Interviewer: What chemical problem does this site pose?

Designer: The target is an immunoglobulin-like domain-containing protein from Clostridium, possibly just one domain of it. The site is mostly loops, with neighbouring tryptophans among polar residues, so a binder must cover large rings while satisfying the hydrogen-bonding groups around them. Every structure and outcome here is computed, and none has been checked by experiment.

Interviewer: The target sequence is MSNVPEKEAPVISGVKDVNLNINDKFNPLDGVSASDKTDGDLTSKIKVTGTVDTSKAGTYKLTYEVSNSKGVKTTKTCTVTVGTPAQNDTYDPSKVYNGGDKVVYNGKQYLCKWWVQGQAPGTTDAWQAL

The starting antibody Fv is VH: DVQLQESGPSLVKPSQTLSLTCSVTGDSISSGSWSWIRKFPGNRLEYMGFVNPGGRAFYNPSLKSRISITRDTSKNQYYLDLNSVTTEDTATYYCANNGLDYWGQGTLVTVSA VL: DIVLTQSPATLSVTPGNSVSLSCRASQSLFDVLHWYQQKSHESPRLLIKYASTLVSGIPSRFSGSGSGTDFTLSINSVETEDFGMYFCQQGLKFPLTFGGGTKLEIK

Predicted structure:
């Protein structure tokens, strides 16, 4: 192993955790860039591993990596969450609910048919018992 | 029958706060939710937000840093404050009930230097 | 936000003829789409709720149809008091949104 001067690593910017709805459009490289003091802009060299199926609820992991011309590698990871309906949250009277939302209220599940605020399941036609 | 009427200045300078009052007759404002909507030149309508029976307000995210909707149940009135206005805030402002089936007559507010 | 696209922007008609106005949504609304009329210097008036339910007091020459993303307002035998602006509005998701409107004018 040779003693070489300190090597500078490329910098990956813009990698963050993402929350998506079912079937949202998603491009993992949107807002992501890479730079290196020696090689300059490396954005086109970023490799992304992992896949996100936006049609399927779940959590997905993406790994971003880029190497400079000296072989120094930088890696960043993020989590992409698709969908929220797998858990039916307890009804919260402080929230705005939209058509398609589901809640648990008094031990029963309800579907929201159109937007509503402050009217509990069972008191308005906006909620459909499931 | 519910009636709503907007009041306030018709001219506001840029960077100031636009403040409007909606007076409601025929129903108590504490028993329902009450909205503000605006119509821009060129006929684009924008839903701005509402205040609920408990006095809590909910805003269109496009406006949430600039908008405040409040009420005074003793006067049966609710209010719109829109901060830091620009000429792009020139519009006819309407108050309405939550179902948007009862509207005020609208008031034109011009933002001009 | 849900985008509503109305067409045509302007519709010229001779009284007595029938017209249809289109509203298209950027995502399914199911039937949670409402229609308003606004005449000059008046506030909006609700005509049709939930795509096809005629509001009490609105003339029967007005009707609505459609579901999902494509909706139509029909006026059978247009009368002179029908000229003005027509807007669709979605009630499925907050914030509520409106279409850009169709101007109905005399030919």
């Amino acid at each position: 192993m040779s003693n070489v001067p300190e090597k500078e690593a490329p910098v990956i910017s813009g990698v963050k955790d993402v929350n998506l709805n079912i079937n949202d459009k998603f491009n993992p490289l949107d807002g992501v860039s890479a730079s290196d003091k020696t090689d300059g802009d490396l954005t086109s060299k970023i490799k992304v591993t992992g896949t996100v199926d936006t049609s399927k609820a779940g959590t997905y992991k993406l790994t971003y990596e880029v190497s400079n011309s000296k072989g120094v590698k930088t890696t960043k990871t993020c989590t992409v969450t698709v969908g929220t309906p797998a858990q039916n949250d307890t009804y919260d009277p402080s929230k705005v609910y939209n058509g398609g939302d589901k809640v648990v209220y008094n031990g029963k599940q309800y579907l929201c048919k159109w937007w509503v605020q402050g009217q509990a399941p069972g008191t308005t036609d906006a909620w459909q018992a499931l | 029958d519910v009636q709503l009427q907007e009041s306030g200045p018709s001219l506001v300078k840029p960077s100031q706060t636009l403040s409007l009052t909606c007076s409601v007759t025929g129903d108590s404002i504490s028993s329902g939710s009450w909205s503000w909507i605006r119509k821009f030149p060129g006929n684009r309508l924008e839903y701005m937000g509402f205040v609920n029976p408990g006095g809590r307000a909910f805003y269109n995210p496009s406006l949430k840093s600039r908008i405040s909707i409040t009420r005074d149940t003793s006067k049966n009135q609710y209010y719109l404050d829109l901060n830091s206005v620009t000429t792009e805030d020139t519009a006819t402002y309407y108050c309405a009930n939550n179902g948007l089936d009862y509207w005020g007559q609208g008031t034109l507010v011009t933002v001009s230097a | 936000d849900i985008v509503l696209t109305q067409s045509p922007a302007t519709l010229s008609v001779t009284p007595g003829n029938s017209v249809s106005l289109s509203c298209r949504a950027s995502q399914s609304l199911f039937d949670v789409l409402h229609w308003y009329q606004q005449k000059s210097h008046e506030s909006p008036r609700l005509l049709i709720k939930y795509a096809s339910t005629l509001v009490s007091g609105i003339p029967s020459r007005f009707s609505g149809s459609g579901s999902g993303t494509d909706f139509t307002l029909s006026i059978n035998s247009v009368e002179t008091e029908d000229f003005g602006m027509y807007f669709c509005q979605q009630g499925l998701k907050f914030p509520l949104t409106f279409g850009g409107g169709t101007k109905l004018e005399i030919k």

How do they meet?

Designer: Numbering is sequential along each chain. HC and LC mark the antibody's heavy and light chains, and unmarked residues are the target's. LC CDR3 runs along Asn98, Gly99 and Trp115, LC CDR1 and CDR2 meet Trp114, and HC CDR2 reaches Ser94, Val96, Trp115 and Gln117. This design is our first template, the running best against which each variant is compared.

Interviewer: Take LC valine 32 to leucine and LC tyrosine 50 to tryptophan. Both original residues rest against Trp114.

Designer: The variant is predicted to bind far more weakly, with no reliable pose. Enlarging both side chains may crowd Trp114.

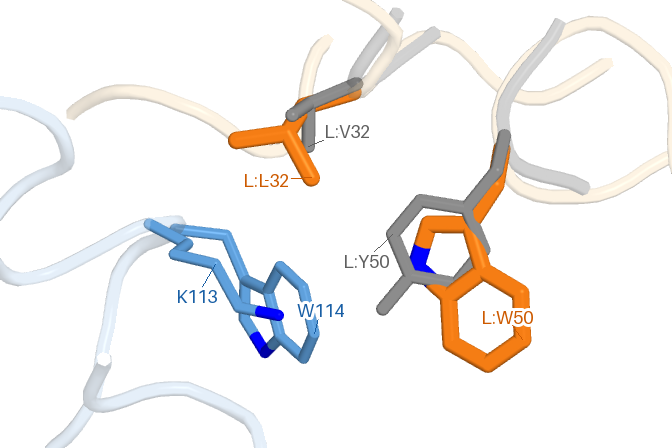
LC valine 32 to leucine and tyrosine 50 to tryptophan, overlaid on the template's pose near Lys113 and Trp114, with old side chains gray, new ones orange and target residues blue. In every panel, a dashed line is a polar contact in that particular model; the description keeps to bonds found in a majority of the models.

Interviewer: What about HC phenylalanine 58 to tyrosine, LC lysine 93 to arginine and LC phenylalanine 94 to valine? HC Phe58 touches Val96 and Gln117, and LC Lys93 touches Asn98. LC Phe94 contacts Val96 and Trp115, with a backbone hydrogen bond to Asn98.

Designer: Predicted binding is much weaker, and the placement is uncertain. Losing the ring at LC 94 could leave a gap, though any of the mutations might contribute.

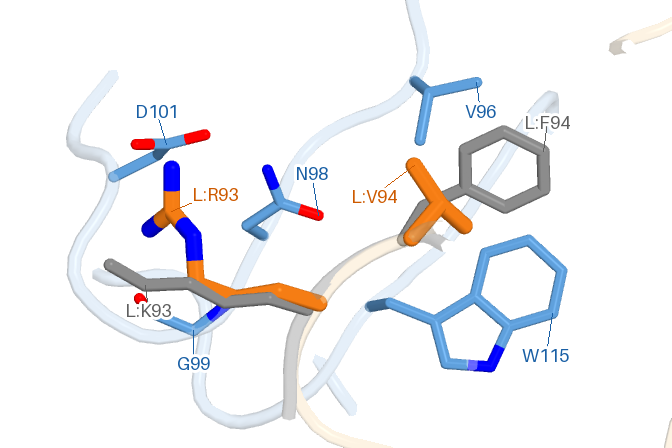
LC phenylalanine 94 to valine and lysine 93 to arginine, overlaid on the template's pose near Val96, Asn98 and Trp115.

Interviewer: Consider HC serine 33 to isoleucine and LC tyrosine 50 to phenylalanine. The serine, in CDR1, has no stable contact, and the tyrosine meets Trp114.

Designer: This pair is predicted to bind more tightly and becomes the template. HC Ile33 reaches Trp115 and LC Phe50 stays on Trp114, while HC Asn98 largely loses touch with Trp115. Nonpolar surfaces plausibly suit these rings, but the credit can't be divided.

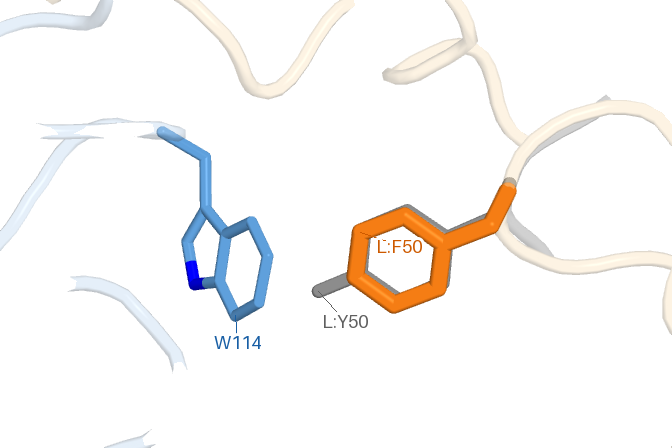
LC tyrosine 50 to phenylalanine beside Trp114.

Interviewer: Now HC phenylalanine 58 to serine, HC asparagine 98 to leucine and LC leucine 92 to tyrosine. HC Phe58 covers Val96 and Gln117, and HC Asn98 grazes Trp115. LC Leu92 lies against Gly99 and makes backbone hydrogen bonds with Gly99 and Trp115.

Designer: The model predicts far weaker binding and finds no dependable pose. Stripping the ring from HC 58 is one possible cause.

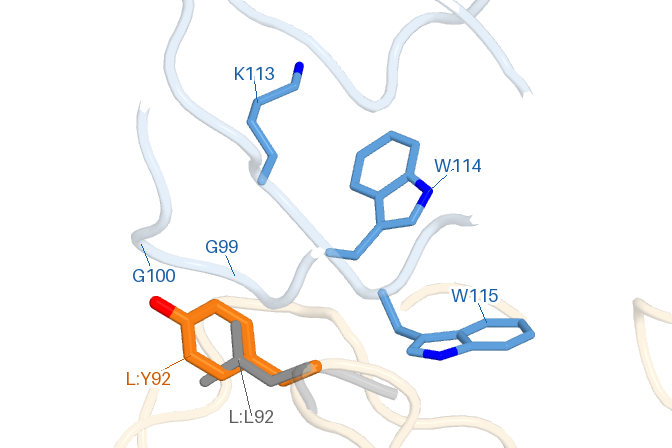
LC leucine 92 to tyrosine near Gly99, Gly100, Lys113 and Trp115.

Interviewer: And HC phenylalanine 58 to valine with LC lysine 93 to arginine? The ring spans Val96 and Gln117, and the lysine meets Asn98.

Designer: That is predicted to bind much more weakly. LC Arg93 still touches Asn98, but HC Val58 reaches only Val96, suggesting that valine is too short to bridge to Gln117.

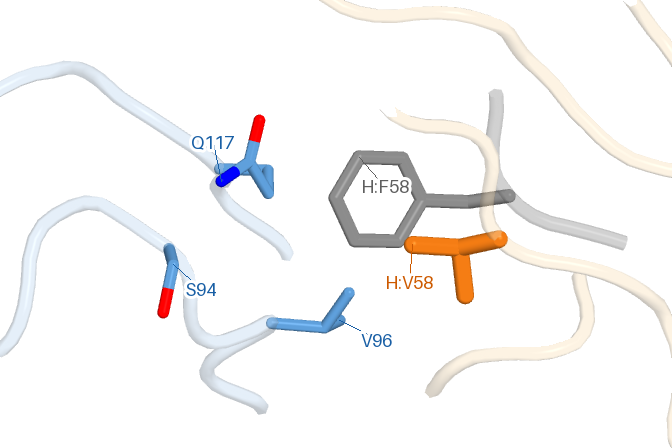
HC phenylalanine 58 to valine with Ser94, Val96 and Gln117.

Interviewer: Suppose we change HC asparagine 52 to threonine and LC leucine 96 to methionine. The asparagine hydrogen-bonds to Gln117, and the leucine touches Trp115.

Designer: Expected binding weakens sharply. LC Met96 keeps the Trp115 contact, but HC Thr52 only brushes Gln117. The lost hydrogen bond is the likelier cause.

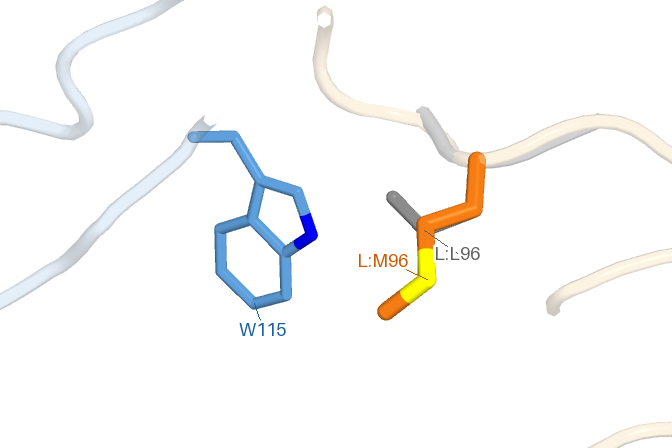
LC leucine 96 to methionine beside Trp115.

Interviewer: How about LC leucine 92 to threonine and LC phenylalanine 94 to tryptophan? Their backbones bond to Asn98, Gly99 and Trp115, and the ring meets Val96 and Trp115.

Designer: They are predicted to bind far more weakly, without a trustworthy pose. Threonine branches close to the backbone and might disturb that pairing, but this is conjecture.

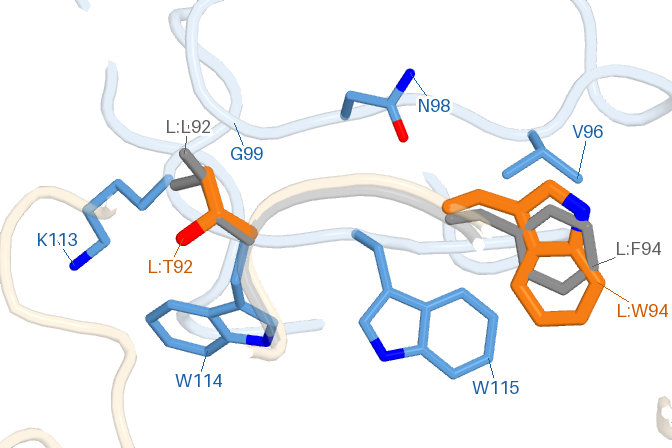
LC leucine 92 to threonine and phenylalanine 94 to tryptophan near Val96, Asn98, Gly99 and Trp115.

Interviewer: Take LC phenylalanine 50 to isoleucine and LC glycine 91 to leucine. The ring sits on Trp114, and the glycine pairs backbone to backbone with Trp115.

Designer: Weaker binding is predicted. LC Leu91 keeps the hydrogen bond and adds packing on Trp115, but LC Ile50 loses Trp114. A flat ring probably reaches it better.

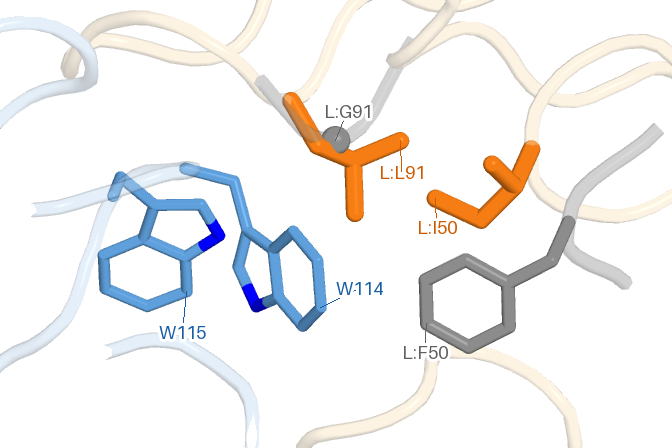
LC glycine 91 to leucine and phenylalanine 50 to isoleucine with Trp114 and Trp115.

Interviewer: What of HC arginine 56 to asparagine, HC phenylalanine 58 to tyrosine and LC phenylalanine 94 to tryptophan? The arginine touches Ser94 and hydrogen-bonds to its backbone. Both rings meet Val96, the HC one also Gln117 and the LC one Trp115.

Designer: Predicted binding is about unchanged, and the template stays. HC Asn56 lets go of Ser94, but HC Tyr58 takes over that bond and adds another to Gln117. LC Trp94 preserves the old contacts, while HC Ile33 loses Trp115. Gains seem to offset losses, and both new rings can be tolerated despite the earlier results.

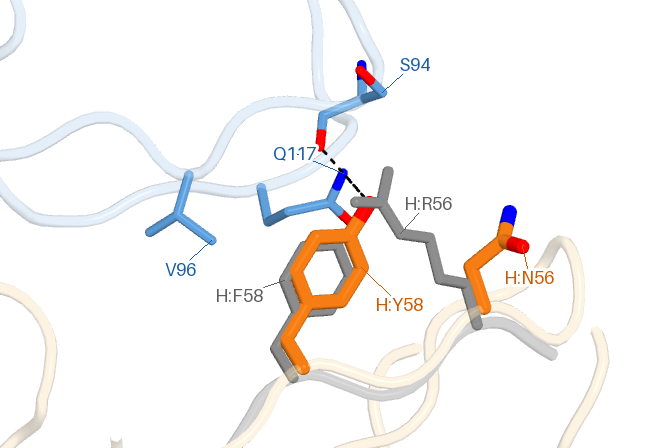
HC phenylalanine 58 to tyrosine and arginine 56 to asparagine with Ser94, Val96 and Gln117.

Interviewer: Then there is LC glycine 91 to tryptophan with LC lysine 93 to serine. The glycine bonds to Trp115's backbone, and the lysine lies against Asn98.

Designer: This one is predicted to bind more weakly. LC Trp91 keeps the bond and touches Trp114 and Trp115, and LC Ser93 still meets Asn98. The contacts don't explain the decline.

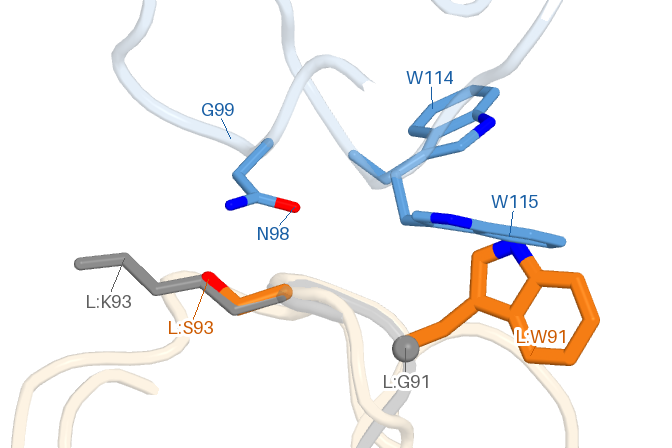
LC glycine 91 to tryptophan and lysine 93 to serine near Asn98, Trp114 and Trp115.

Interviewer: In HC CDR3, consider asparagine 98 to methionine and glycine 99 to tyrosine. The asparagine hardly reaches Trp115, and the glycine has no lasting contact.

Designer: Tighter binding is predicted, so both mutations join the template. HC Met98 lies against Trp115, and HC Tyr99 hydrogen-bonds to Trp114. The longer side chains probably let a nearly idle loop engage the tryptophans.

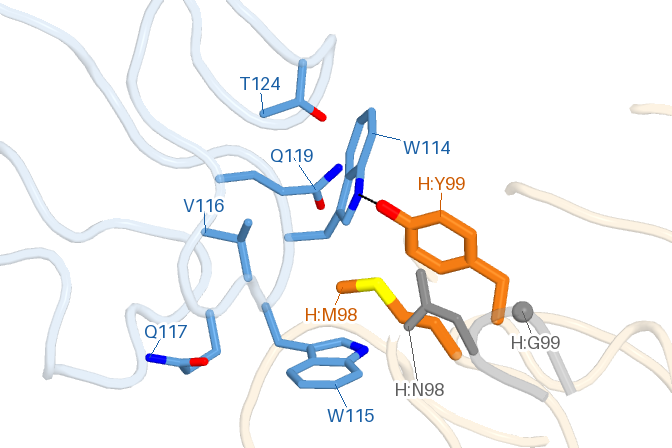
HC asparagine 98 to methionine and glycine 99 to tyrosine near Trp114, Trp115, Gln117 and Gln119.

Interviewer: What happens with HC isoleucine 33 to glycine, HC asparagine 52 to aspartate and HC methionine 98 to asparagine? The isoleucine now touches Trp115 and Gln117, the asparagine bonds to Gln117, and the methionine meets Trp115.

Designer: The variant is predicted to bind much more weakly and has no convincing pose. It removes nonpolar cover from Trp115 and puts a charge beside Gln117, and either could be costly.

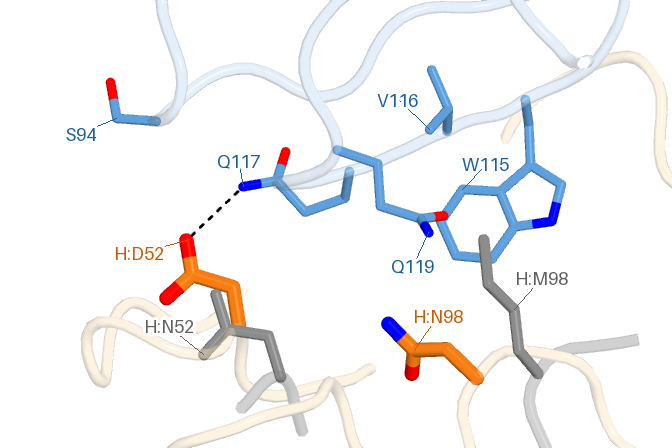
HC methionine 98 to asparagine and asparagine 52 to aspartate near Trp115 and Gln117.

Interviewer: And HC tyrosine 99 to histidine, LC phenylalanine 50 to leucine and LC phenylalanine 94 to aspartate? The first two engage Trp114, and the third Val96, Asn98 and Trp115.

Designer: Modelled binding falls steeply, leaving the pose uncertain. A carboxylate seems ill suited to Val96 and Trp115, though the changes around Trp114 may also matter.

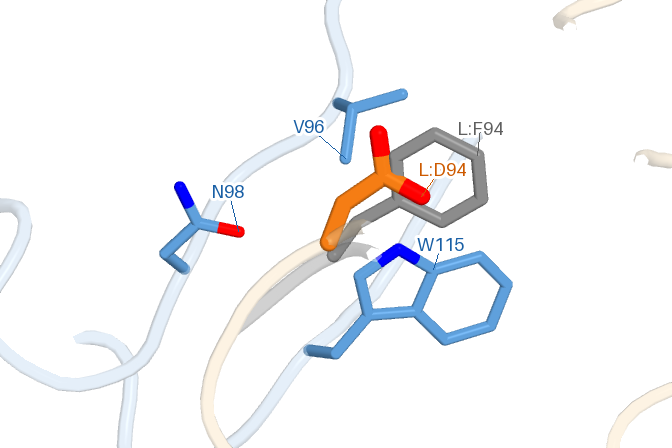
LC phenylalanine 94 to aspartate with Val96, Asn98 and Trp115.

Interviewer: Take HC methionine 98 to asparagine and LC phenylalanine 50 to tyrosine. The methionine contacts Trp115, and the phenylalanine Trp114.

Designer: Restoring these starting residues is predicted to weaken binding greatly. LC Tyr50 still meets Trp114, but HC Asn98 scarcely touches Trp115. Lost packing may be responsible, although the added hydroxyl can't be excluded.

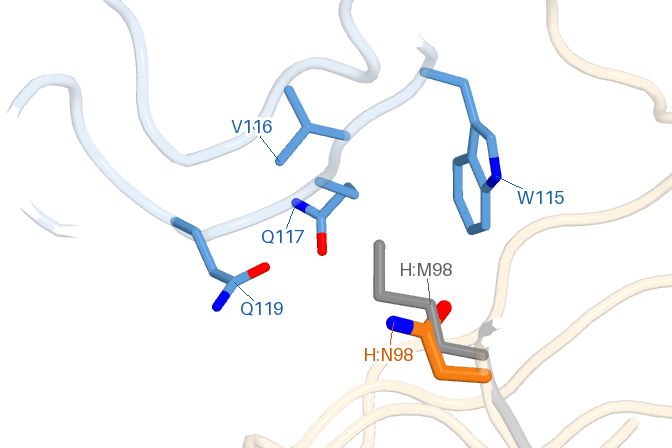
HC methionine 98 to asparagine near Trp115, Gln117 and Gln119.

Interviewer: What about LC leucine 92 to asparagine and LC phenylalanine 94 to aspartate? The leucine pairs with Gly99 and Trp115, and the phenylalanine engages Val96, Asn98 and Trp115.

Designer: Far weaker binding is expected, and no reliable pose emerges. Small polar side chains probably can't replace the packing that accompanies these backbone bonds.

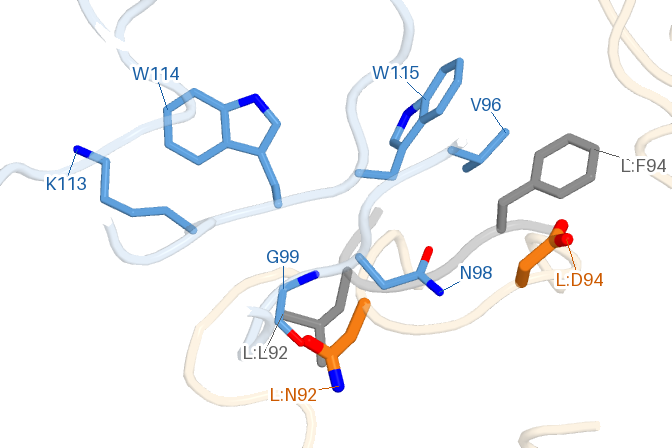
LC leucine 92 to asparagine and phenylalanine 94 to aspartate, overlaid on the template's pose near Val96, Asn98, Gly99 and Trp115.

Interviewer: Consider HC isoleucine 33 to histidine, LC leucine 92 to tyrosine and LC leucine 96 to asparagine. HC Ile33 touches Trp115 and Gln117, LC Leu92 pairs with Gly99 and Trp115, and LC Leu96 touches Trp115.

Designer: This variant is predicted to bind more tightly and becomes the template. HC His33 hydrogen-bonds to Gln117's backbone and touches Gln119, which HC Met98 now also reaches. LC Tyr92 keeps the backbone pairing, packs against Gly99 and Lys113, and bonds to Gly100's backbone. LC Asn96 both touches and hydrogen-bonds to Trp115. Well-placed polar groups probably help together, and the earlier loss with LC Tyr92 may reflect its companion mutations.

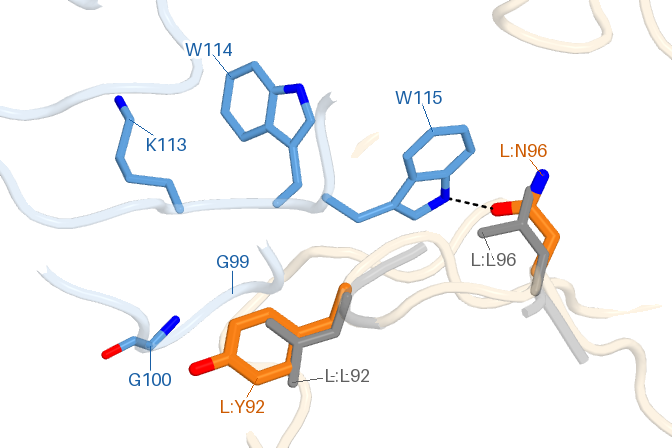
LC leucine 92 to tyrosine and leucine 96 to asparagine near Gly99, Gly100, Lys113 and Trp115.

Interviewer: Which design is best overall?

Designer: That template, which is predicted to bind far more tightly than the start, with a confidently modelled interface. It carries HC His33, Met98 and Tyr99, and LC Phe50, Tyr92 and Asn96. In its model, HC Met98 rests on Gln119 rather than Trp115, and HC Tyr99 no longer shows its bond to Trp114.

Its sequence is VH: DVQLQESGPSLVKPSQTLSLTCSVTGDSISSGHWSWIRKFPGNRLEYMGFVNPGGRAFYNPSLKSRISITRDTSKNQYYLDLNSVTTEDTATYYCANMYLDYWGQGTLVTVSA VL: DIVLTQSPATLSVTPGNSVSLSCRASQSLFDVLHWYQQKSHESPRLLIKFASTLVSGIPSRFSGSGSGTDFTLSINSVETEDFGMYFCQQGYKFPNTFGGGTKLEIK

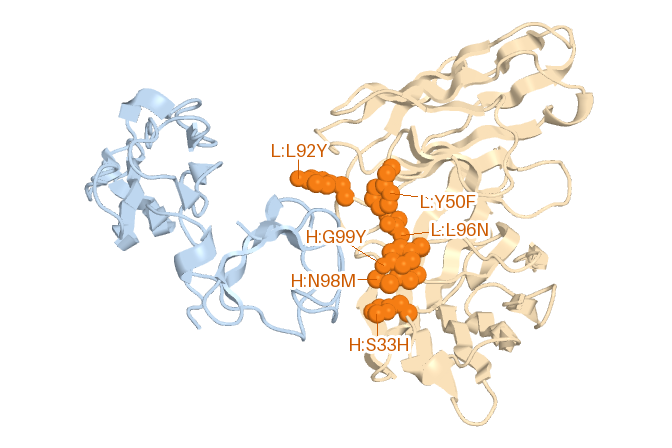
The whole final complex, with the target pale blue, the binder pale orange and the side chains that differ from the start as orange spheres.

Interviewer: So what does this target want from a binder?

Designer: The predictions favor backbone pairing from LC Gly91 and Tyr92 to Trp115 and Gly99, with aromatic rings nearby: LC Phe50 on Trp114, LC 94 on Val96 and Trp115, HC Phe50 on Trp115 and Gln117, and HC 58 across Val96 and Gln117. They favor a long nonpolar side chain at HC 98, and polar groups that find partners, as HC His33, HC Asn52, LC Tyr92 and LC Asn96 do.

They disfavor losing the rings at HC 58, LC 50 or LC 94, adding bulk at LC 91, replacing HC Asn52, or putting small polar residues at LC 92. Because the mutations come in groups, each of these preferences remains an inference.